# Refining a Nanobody on the Face of a Helix-Turn-Helix Domain

## The surface under the binder

The binder covers a face of mixed character. Its middle is greasy, built from isoleucine, leucine and alanine side chains. Around that lie charged lysines and glutamates on the helices, and a loop near the start of the chain that is rich in asparagine and glycine. The target is an IclR-like helix-turn-helix domain-containing protein from Acidobacteriota, and the binder is a nanobody, a single antibody domain that makes contact mostly through three loops, CDR1 to CDR3. Structures and binding effects alike are computed rather than measured, and either could be mistaken.

Target sequence: MPCMNNNGEITEMARKILTAMSESASLPEIAAKTDVPLYRIRGAVRELVEAGLAAEQDQNYVITEIGAAALKKSGISL

Starting nanobody: QVQLVESGGGLVQPGRSLRLSCAASGYISSLSAMAWYRQAPGKQRELVASIIGSSFTDYADSVKGRFTISRDNGKNTVYLQMNSLKPEDTAVYYCNVGVKGYWGQGTQVTVSS

Co-folded model of the target and the binder:
């Protein structure tokens, strides 16, 4: 399930996942916070990192400034 | 690996316009975010504008309505049109592709009478 549409708009799933990594979090922690199965979280987070909305550090993930801006535009403040 | 080259900065009077360009080399996905940041003396670097895909844009409140980010299809180039420039826009401007924190030398924008 894609995290962004063809226009670059982030999906509801992407918004949930980015919100769950407002503080550094592991993939299992993100899965627990979003109530999304881990295998879907792995794929979604890889897509978000490739796009630059999330960053990986020591197998943890955190939203980037660009990701936070995308959330804010969608009506979610961190 | 991607290399970024910023250009288009200069010294201008308040109220004037500048257009910054950022040429990226290497492969960049059409859905990768590209962004402009700026850093004024004594301040932290701040996100000014971002674009995801072809048209999903966002702006810092201080520049909204005055600055426009755009992306050239197929050229790996992002632009920042800066209208109605103010002295507080004085800074070094850096572009960024959203994978890794790659920073070049930046381009200086000085708005002064």
């Amino acid at each position: 399930m894609p995290c962004m549409n063809n226009n670059g708009e982030i999906t509801e799933m992407a918004r949930k996942i980015l919100t769950a990594m407002s503080e550094s979090a592991s993939l299992p922690e993100i899965a627990a916070k979003t109530d999304v199965p881990l295998y879907r979280i792995r794929g979604a987070v890889r897509e978000l990192v490739e796009a630059g909305l999330a960053a990986e550090q020591d197998q943890n993930y955190v939203i980037t400034e660009i990701g936070a801006a995308a959330l804010k535009k969608s009506g979610i403040s961190l | 690996q991607v290399q970024l080259v910023e250009s288009g900065g200069g010294l201008v009077q308040p109220g004037r316009s500048l257009r910054l360009s950022c040429a990226a080399s290497g492969y960049i996905s059409s859905l990768s975010a590209m962004a402009w940041y700026r850093q004024a003396p004594g301040k932290q670097r701040e996100l000014v504008a971002s674009i995801i895909g072809s048209s999903f844009t966002d702006y810092a409140d201080s520049v909204k309505g005055r600055f426009t980010i755009s992306r050239d299809n197929g050229k790996n180039t992002v632009y920042l049109q800066m209208n109605s420039l103010k002295p507080e826009d004085t800074a070094v401007y850096y572009c960024n592709v959203g994978v890794k924190g790659y920073w070049g030398q930046g381009t200086q924008v000085t708005v002064s009478s």

Numbering runs sequentially along each chain, not by an antibody scheme. In the starting model, the binder's Ala33, Ala35 and Ile52 rested against the target's Ile66, and Ile52 also reached Gly8 and Leu53. Ala33 shared a backbone-to-backbone hydrogen bond with the target's Ala51. Further along CDR2, Phe56 lay over Gly8, Glu9, Ala70 and Lys73, while the backbone of Thr57 hydrogen-bonded to Lys73.

## CDR1 and the Ala69–Lys73 helix

The first mutant carried Leu31Lys + Asp58Val, in CDR1 and CDR2. Given this pair, the model expected binding that was improved over the start, so both swaps were kept. Leu31 had only grazed the target's Met4, Ala51 and nearby loop residues, and Lys31 grazed Ala51 alone. Val58 held the same neighbors as Asp58, Ala69 and Lys73. A compact, uncharged side chain may suit Ala69 better than an acid did, though the pair was not separated. Elsewhere, the binder's Ser32 now hydrogen-bonded to the backbone of Glu50, and Ser55 paired backbone to backbone with Asn7.

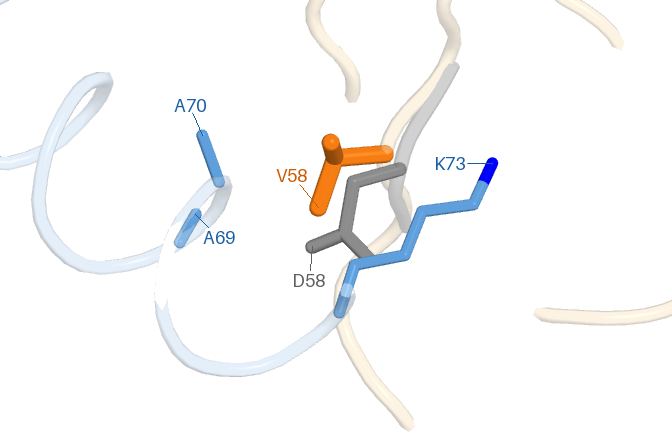
Asp58Val in the binder beside the target's Ala69, Ala70 and Lys73, with the old side chain in gray, the new one in orange and the target's residues in blue. These views use one predicted model apiece and draw its polar contacts as dashes; the text counts only contacts that most of the models share.

The next mutant tried Ser55Ala + Phe56Asn, neighbors in CDR2. The predicted outcome was no real change in binding to the target, and the running best stayed as it was. Ala55 kept the backbone bond with Asn7. Asn56 gave up the contacts of Phe56 with Glu9 and Ala70, but its side chain hydrogen-bonded to Lys73 and to the backbone of Gly8. These polar contacts may have paid for the lost aromatic packing.

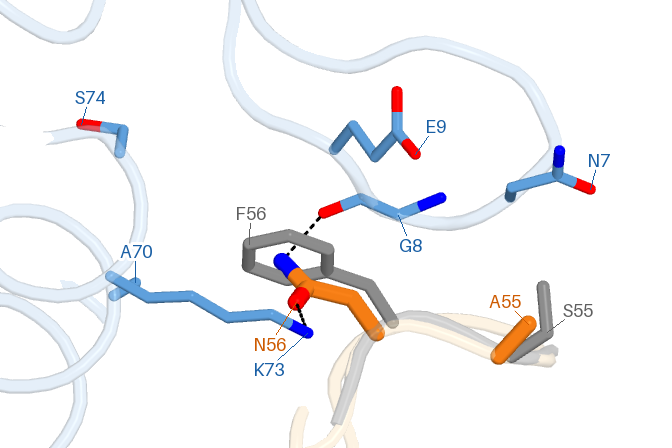
Ser55Ala and Phe56Asn in the binder, near the target's Asn7, Gly8, Glu9, Ala70 and Lys73.

Then came Lys31Leu + Val58Asn, which restored the original leucine in CDR1 and put a polar residue at 58. If the binder was given this pair, it would likely bind the target worse, so neither swap was carried forward. Leu31 now rested on Met4, and Asn58 still touched Ala69 and Lys73, so the contacts alone do not account for the loss. One possibility is that polar asparagine is a poorer partner for Ala69 than valine.

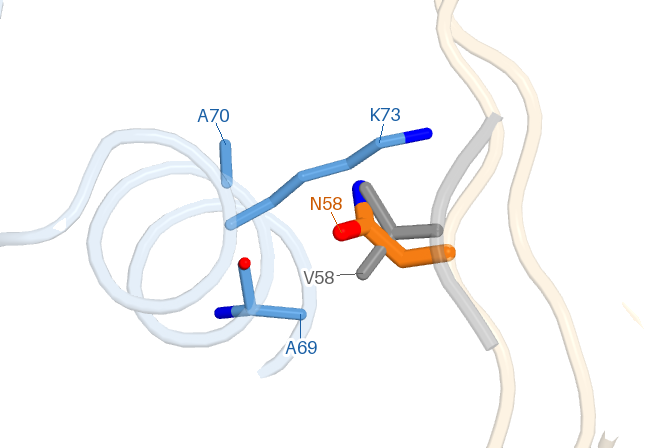
Val58Asn in the binder beside the target's Ala69, Ala70 and Lys73.

## The Asn7 loop, Glu50 and Ile66

Ser55Asn + Val99Leu changed CDR2 and CDR3 together. Given these swaps, the model expected binding that was diminished, and the running best stood. Leu99 gained Val49 while keeping the Glu50 contact of Val99, and the binder's Asp61 formed a salt bridge with Lys72. But Asn55 only brushed Gly8, and both it and Phe56 lost their backbone bonds with Asn7. Those lost bonds probably outweighed the gains.

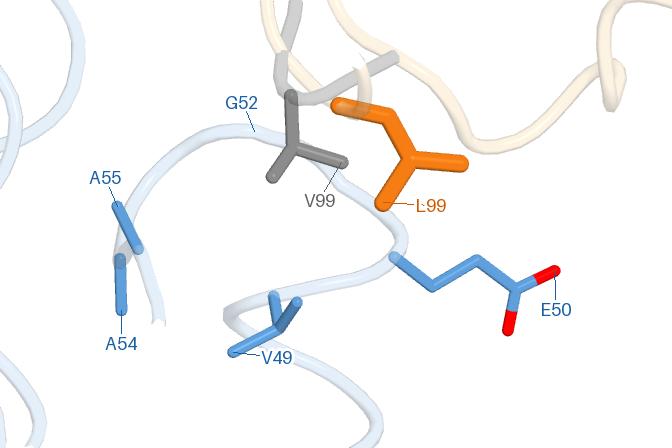
Val99Leu in the binder's CDR3, near the target's Val49, Glu50 and Gly52.

Ser50Gln + Thr57Val altered both ends of CDR2. The predicted outcome was a large loss of binding to the target, and the pair was dropped. Ser50 had sat against Ile66, and the backbone of Thr57 had bonded to Lys73. The mutant's modelled position was too uncertain to read new contacts from. The longer glutamine may have crowded Ile66, but valine at 57 could equally be involved.

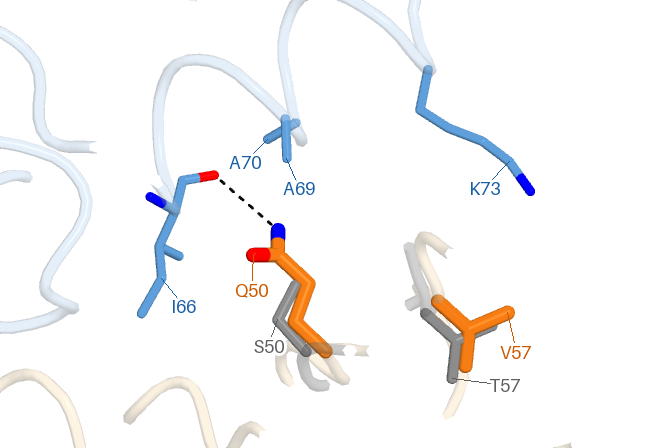
Ser50Gln and Thr57Val in the binder, near the target's Ile66, Ala69, Ala70 and Lys73.

Thr57Asn + Asn96Trp paired a CDR2 swap with one in CDR3. If the binder was given both, it would likely bind the target far worse, and the running best was unchanged. Asn57 kept the backbone bond to Lys73. Trp96 lay against Gly52 and Ile66, where Asn96 had merely grazed Ile66. Meanwhile Ala35 and Ile52 came away from Ile66, and Ser55 lost its bond with Asn7. The bulky tryptophan may have displaced its neighbors.

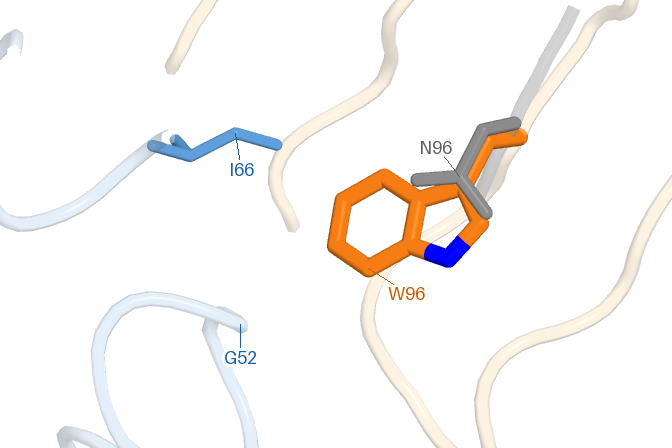
Asn96Trp in the binder's CDR3, near the target's Gly52 and Ile66.

## The middle of CDR2 and the Glu50 backbone

Phe56Lys + Val58Met both fell in the stretch of CDR2 facing Lys73. Given these swaps, the model expected binding that was greatly diminished, so the running best stayed in place. No reliable arrangement emerged for the mutant, which leaves only the old contacts as a guide: Phe56 over Gly8, Glu9, Ala70 and Lys73, and Val58 over Ala69 and Lys73. A positive lysine at 56 would probably be repelled by the target's Lys73.

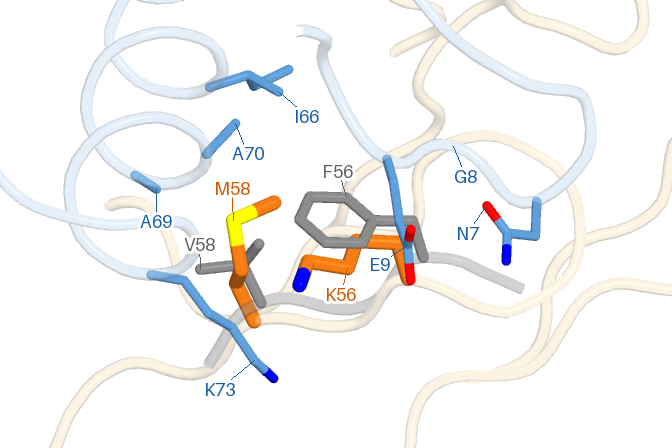
Phe56Lys and Val58Met in the binder, near the target's Gly8, Glu9, Ala69, Ala70 and Lys73.

Ser32Asp + Ser54Asn touched CDR1 and the tip of CDR2. The predicted outcome was a large loss of binding to the target, and neither swap was kept. Ser32 had hydrogen-bonded to the backbone of Glu50, whereas Asp32 only skimmed Glu50 and Ala51. An added negative charge beside an acidic residue is a likely handicap. Ser54 had skimmed Asn6 and Asn7, and Asn54 made no lasting contact. Ser55 and Phe56 also lost their backbone bonds with Asn7, despite new packing by Ile52 on Met4, Phe56 on Ile10 and Val58 on Ala70.

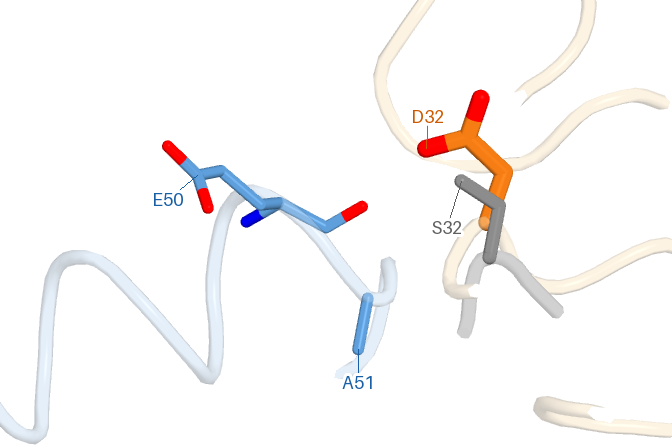
Ser32Asp in the binder's CDR1, near the target's Glu50 and Ala51.

Ser55Leu + Thr57Asp followed, both in CDR2. If the binder was given this pair, it would likely bind the target worse, and the running best held. Asp57 kept the backbone bond to Lys73 and added a salt bridge to it, and Asp61 formed another with Lys72. Leu55, however, packed on Asn7 in place of the backbone bond there, a doubtful match of greasy with polar. Contacts from Ala35 to Ile66 and from Val99 to Glu50 also disappeared.

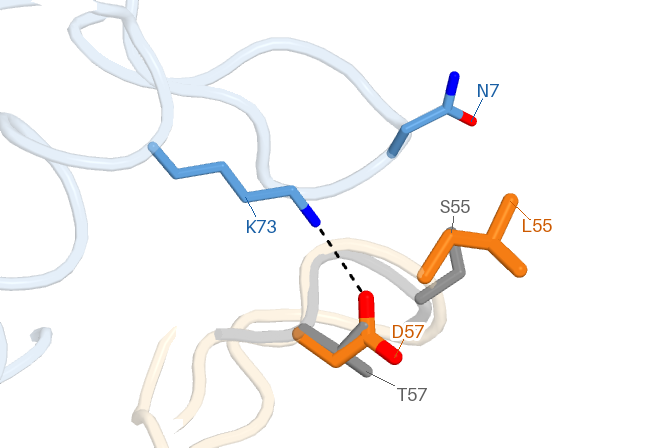
Ser55Leu and Thr57Asp in the binder, near the target's Asn7 and Lys73.

## The tight fit at Ala51 and Ile66

Ala33Thr + Ser54Tyr enlarged a side chain in each of CDR1 and CDR2. Given these swaps, the model expected binding that was greatly diminished, and the running best remained. Thr33 still packed on Ile66, but it reached the backbone of Ala51 through its side chain instead of its own backbone. Tyr54 found no lasting contact. Ala35 and Ile52 left Ile66, and Ser32 lost its bond to Glu50. The extra bulk at 33 may have loosened this close fit, although Leu47 gained a backbone bond to Glu65.

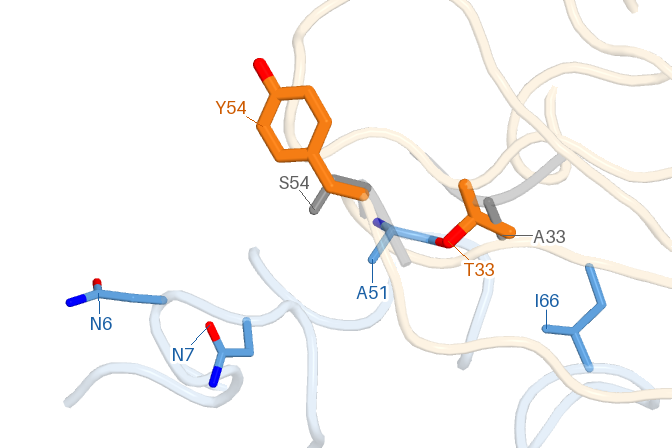
Ala33Thr and Ser54Tyr in the binder, near the target's Asn6, Asn7, Ala51 and Ile66.

Ala33Leu + Ser55Pro returned to position 33 and to the Asn7 contact. The predicted outcome was a large loss of binding to the target, and both swaps were discarded. The mutant had no dependable modelled pose. In the running best, Ala33 paired with the backbone of Ala51 and sat on Ile66, while Ser55 paired with Asn7. Leucine is probably too large for the space that alanine fills, though proline at 55 may share the blame.

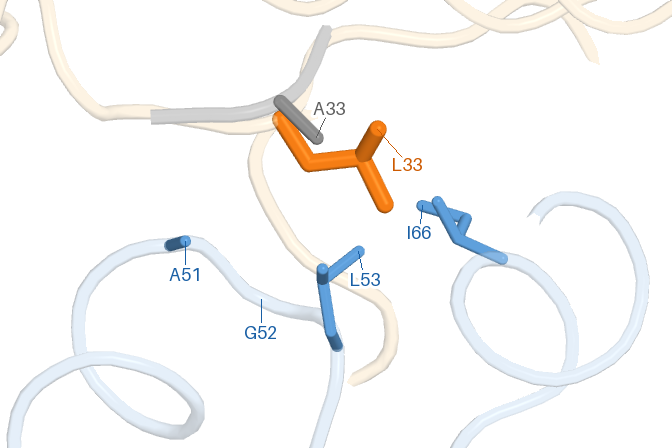
Ala33Leu laid onto the earlier design's pose, near the target's Ala51, Gly52, Leu53 and Ile66.

Ser50Tyr + Phe56Tyr placed two tyrosines in CDR2. If the binder was given both, it would likely bind the target far worse, so the running best was untouched. Again the model could not settle on an arrangement. Ser50 had been a small residue against Ile66, and a tyrosine there may simply be too big. At 56 the aromatic ring was retained with a hydroxyl added, a milder change whose own effect remains unknown.

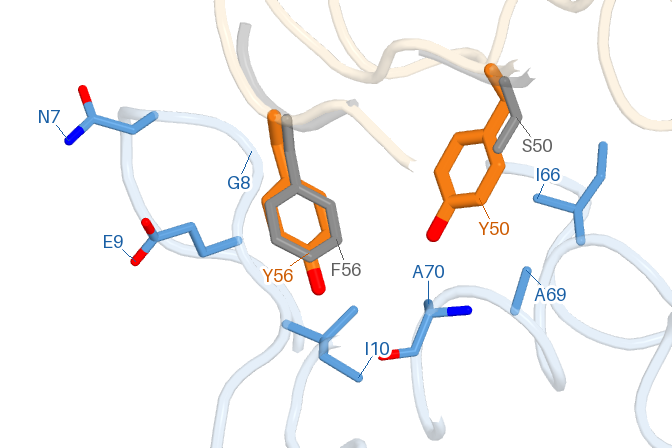
Ser50Tyr and Phe56Tyr in the binder, near the target's Gly8, Glu9, Ile66, Ala69 and Ala70.

## Lys73 and the polar edge

Val58Met + Gly98Asn joined CDR2 and CDR3. Given these swaps, the model expected binding that was diminished, and the running best stood. Met58 reached Ala70 as well as Ala69 and Lys73, and the side chain of Asn98 hydrogen-bonded to the backbone of Glu50. Asp61 gained its salt bridge with Lys72. Against that, Ala35 and Ile52 lost Ile66, and Ser55 lost Asn7. The larger side chains may have shifted the binder off its better contacts.

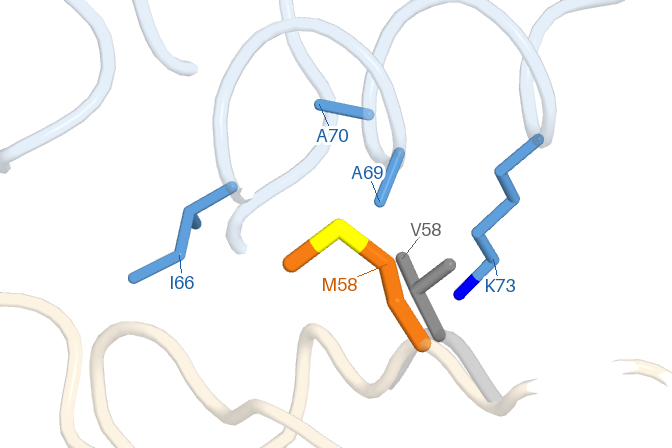
Val58Met in the binder, near the target's Ile66, Ala69, Ala70 and Lys73.

Phe56Asn + Thr57Gln changed adjacent CDR2 residues, leaving Ser55 in place. The predicted outcome was a gain in binding to the target, and both swaps entered the running best. Asn56 kept its backbone bond with Asn7 and its packing on Gly8 and Glu9, while its side chain bonded to Lys73 and to the backbone of Gly8. Gln57 preserved the backbone bond to Lys73, and Ser54 now bonded to the backbone of Asn6. A polar side chain at 56 seems to suit this edge. Since Phe56Asn with Ser55Ala had made no real difference, Gln57, the retained Ser55 or both may matter too.

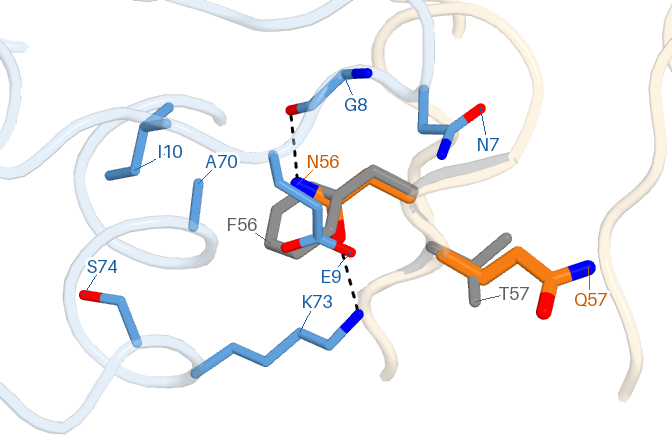
Phe56Asn and Thr57Gln in the binder, near the target's Asn7, Gly8, Glu9, Ala70 and Lys73.

## Asn7, Glu50 and the greasy center

Ser55Gly + Val99Thr was built on that updated design. If the binder was given this pair, it would likely bind the target far worse, and neither swap was adopted. Thr99 still packed on Glu50. Gly55 merely grazed Asn7, and both it and Asn56 lost their backbone bonds there, which is the likelier source of the trouble.

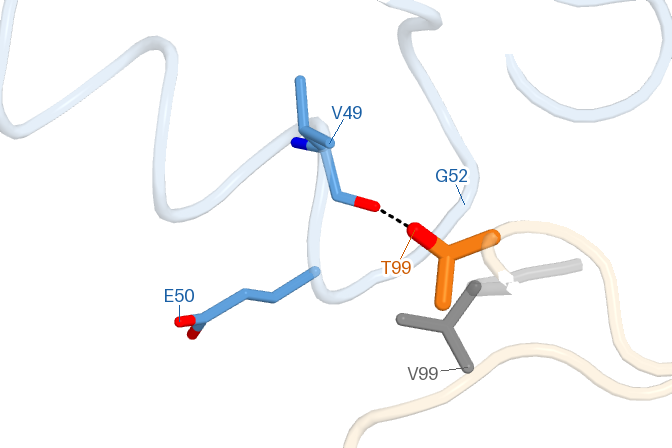
Val99Thr in the binder's CDR3, near the target's Val49, Glu50 and Gly52.

Ile52Gly + Gly98Ser changed CDR2 and CDR3. Given these swaps, the model expected binding that was greatly diminished, and the running best was retained. Ile52 had packed on Gly8, Leu53 and Ile66, while Gly98 had grazed Gly52 and Ile66. No trustworthy pose was found for the mutant. Glycine has no side chain with which to cover the greasy center, a probable reason for the loss.

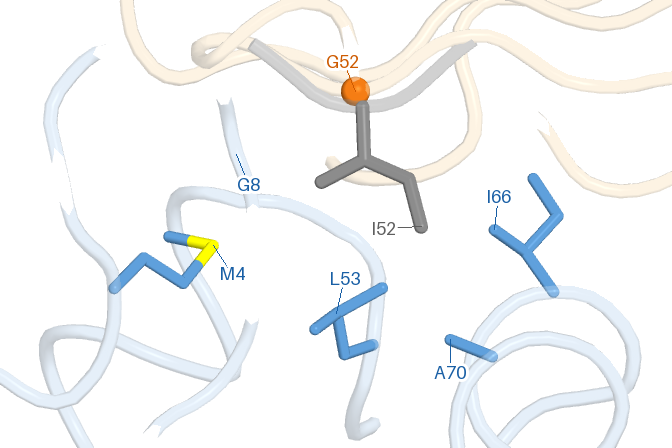
Ile52Gly laid onto the earlier design's pose, near the target's Met4, Gly8, Leu53 and Ile66.

## The finished interface

The overall best was therefore the start plus Leu31Lys, Phe56Asn, Thr57Gln and Asp58Val, predicted to bind far better than the original. Its modelled interface, held with moderate confidence, also includes salt bridges from the binder's Arg45 to Glu65 and from Asp61 to Lys72.

Final nanobody: QVQLVESGGGLVQPGRSLRLSCAASGYISSKSAMAWYRQAPGKQRELVASIIGSSNQVYADSVKGRFTISRDNGKNTVYLQMNSLKPEDTAVYYCNVGVKGYWGQGTQVTVSS

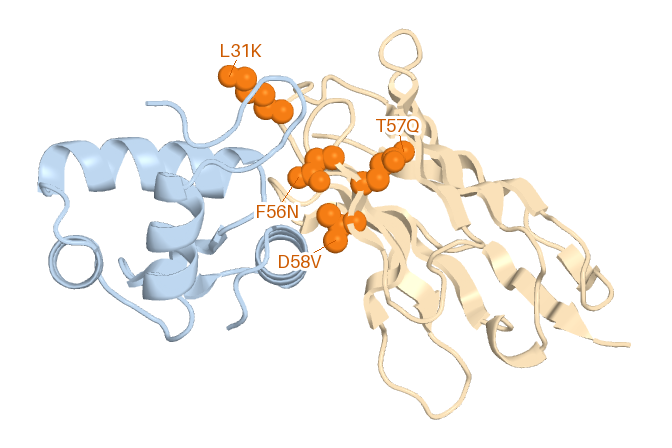
The whole final complex, with the target in pale blue, the binder in pale orange and the side chains that differ from the start as orange spheres.

## What this target wants from a binder

The predictions favor a close, greasy fit around the target's Ile66. Ile52 should stay large and hydrophobic, while 33 and 50 should stay small: every larger residue tried at those two came with a large predicted loss, though always with a partner swap.

At the Asn7 loop, the backbone bond from position 55 looks worth protecting. Serine kept it, and so did alanine, without a gain. Asparagine, leucine and glycine lost it, and proline gave no clear pose.

Beside Lys73, the predictions favor polar, uncharged asparagine at 56 and advise against lysine. Glutamine at 57 arrived with a gain, but its share is unproven. At 58, compact valine looks preferable to aspartate, asparagine or methionine, again with partners clouding the comparison.

Near Glu50, serine at 32 is favored over an acid. Valine at 99 is the safe choice, since leucine and threonine appeared only in weaker mutants. In CDR3, bulk at 96 is best avoided, and nothing tried at 98 improved on glycine.

Finally, a new contact is not a gain in itself. Several mutants acquired salt bridges or extra packing and were still predicted to bind worse, often when contacts with Ile66 or Asn7 had gone.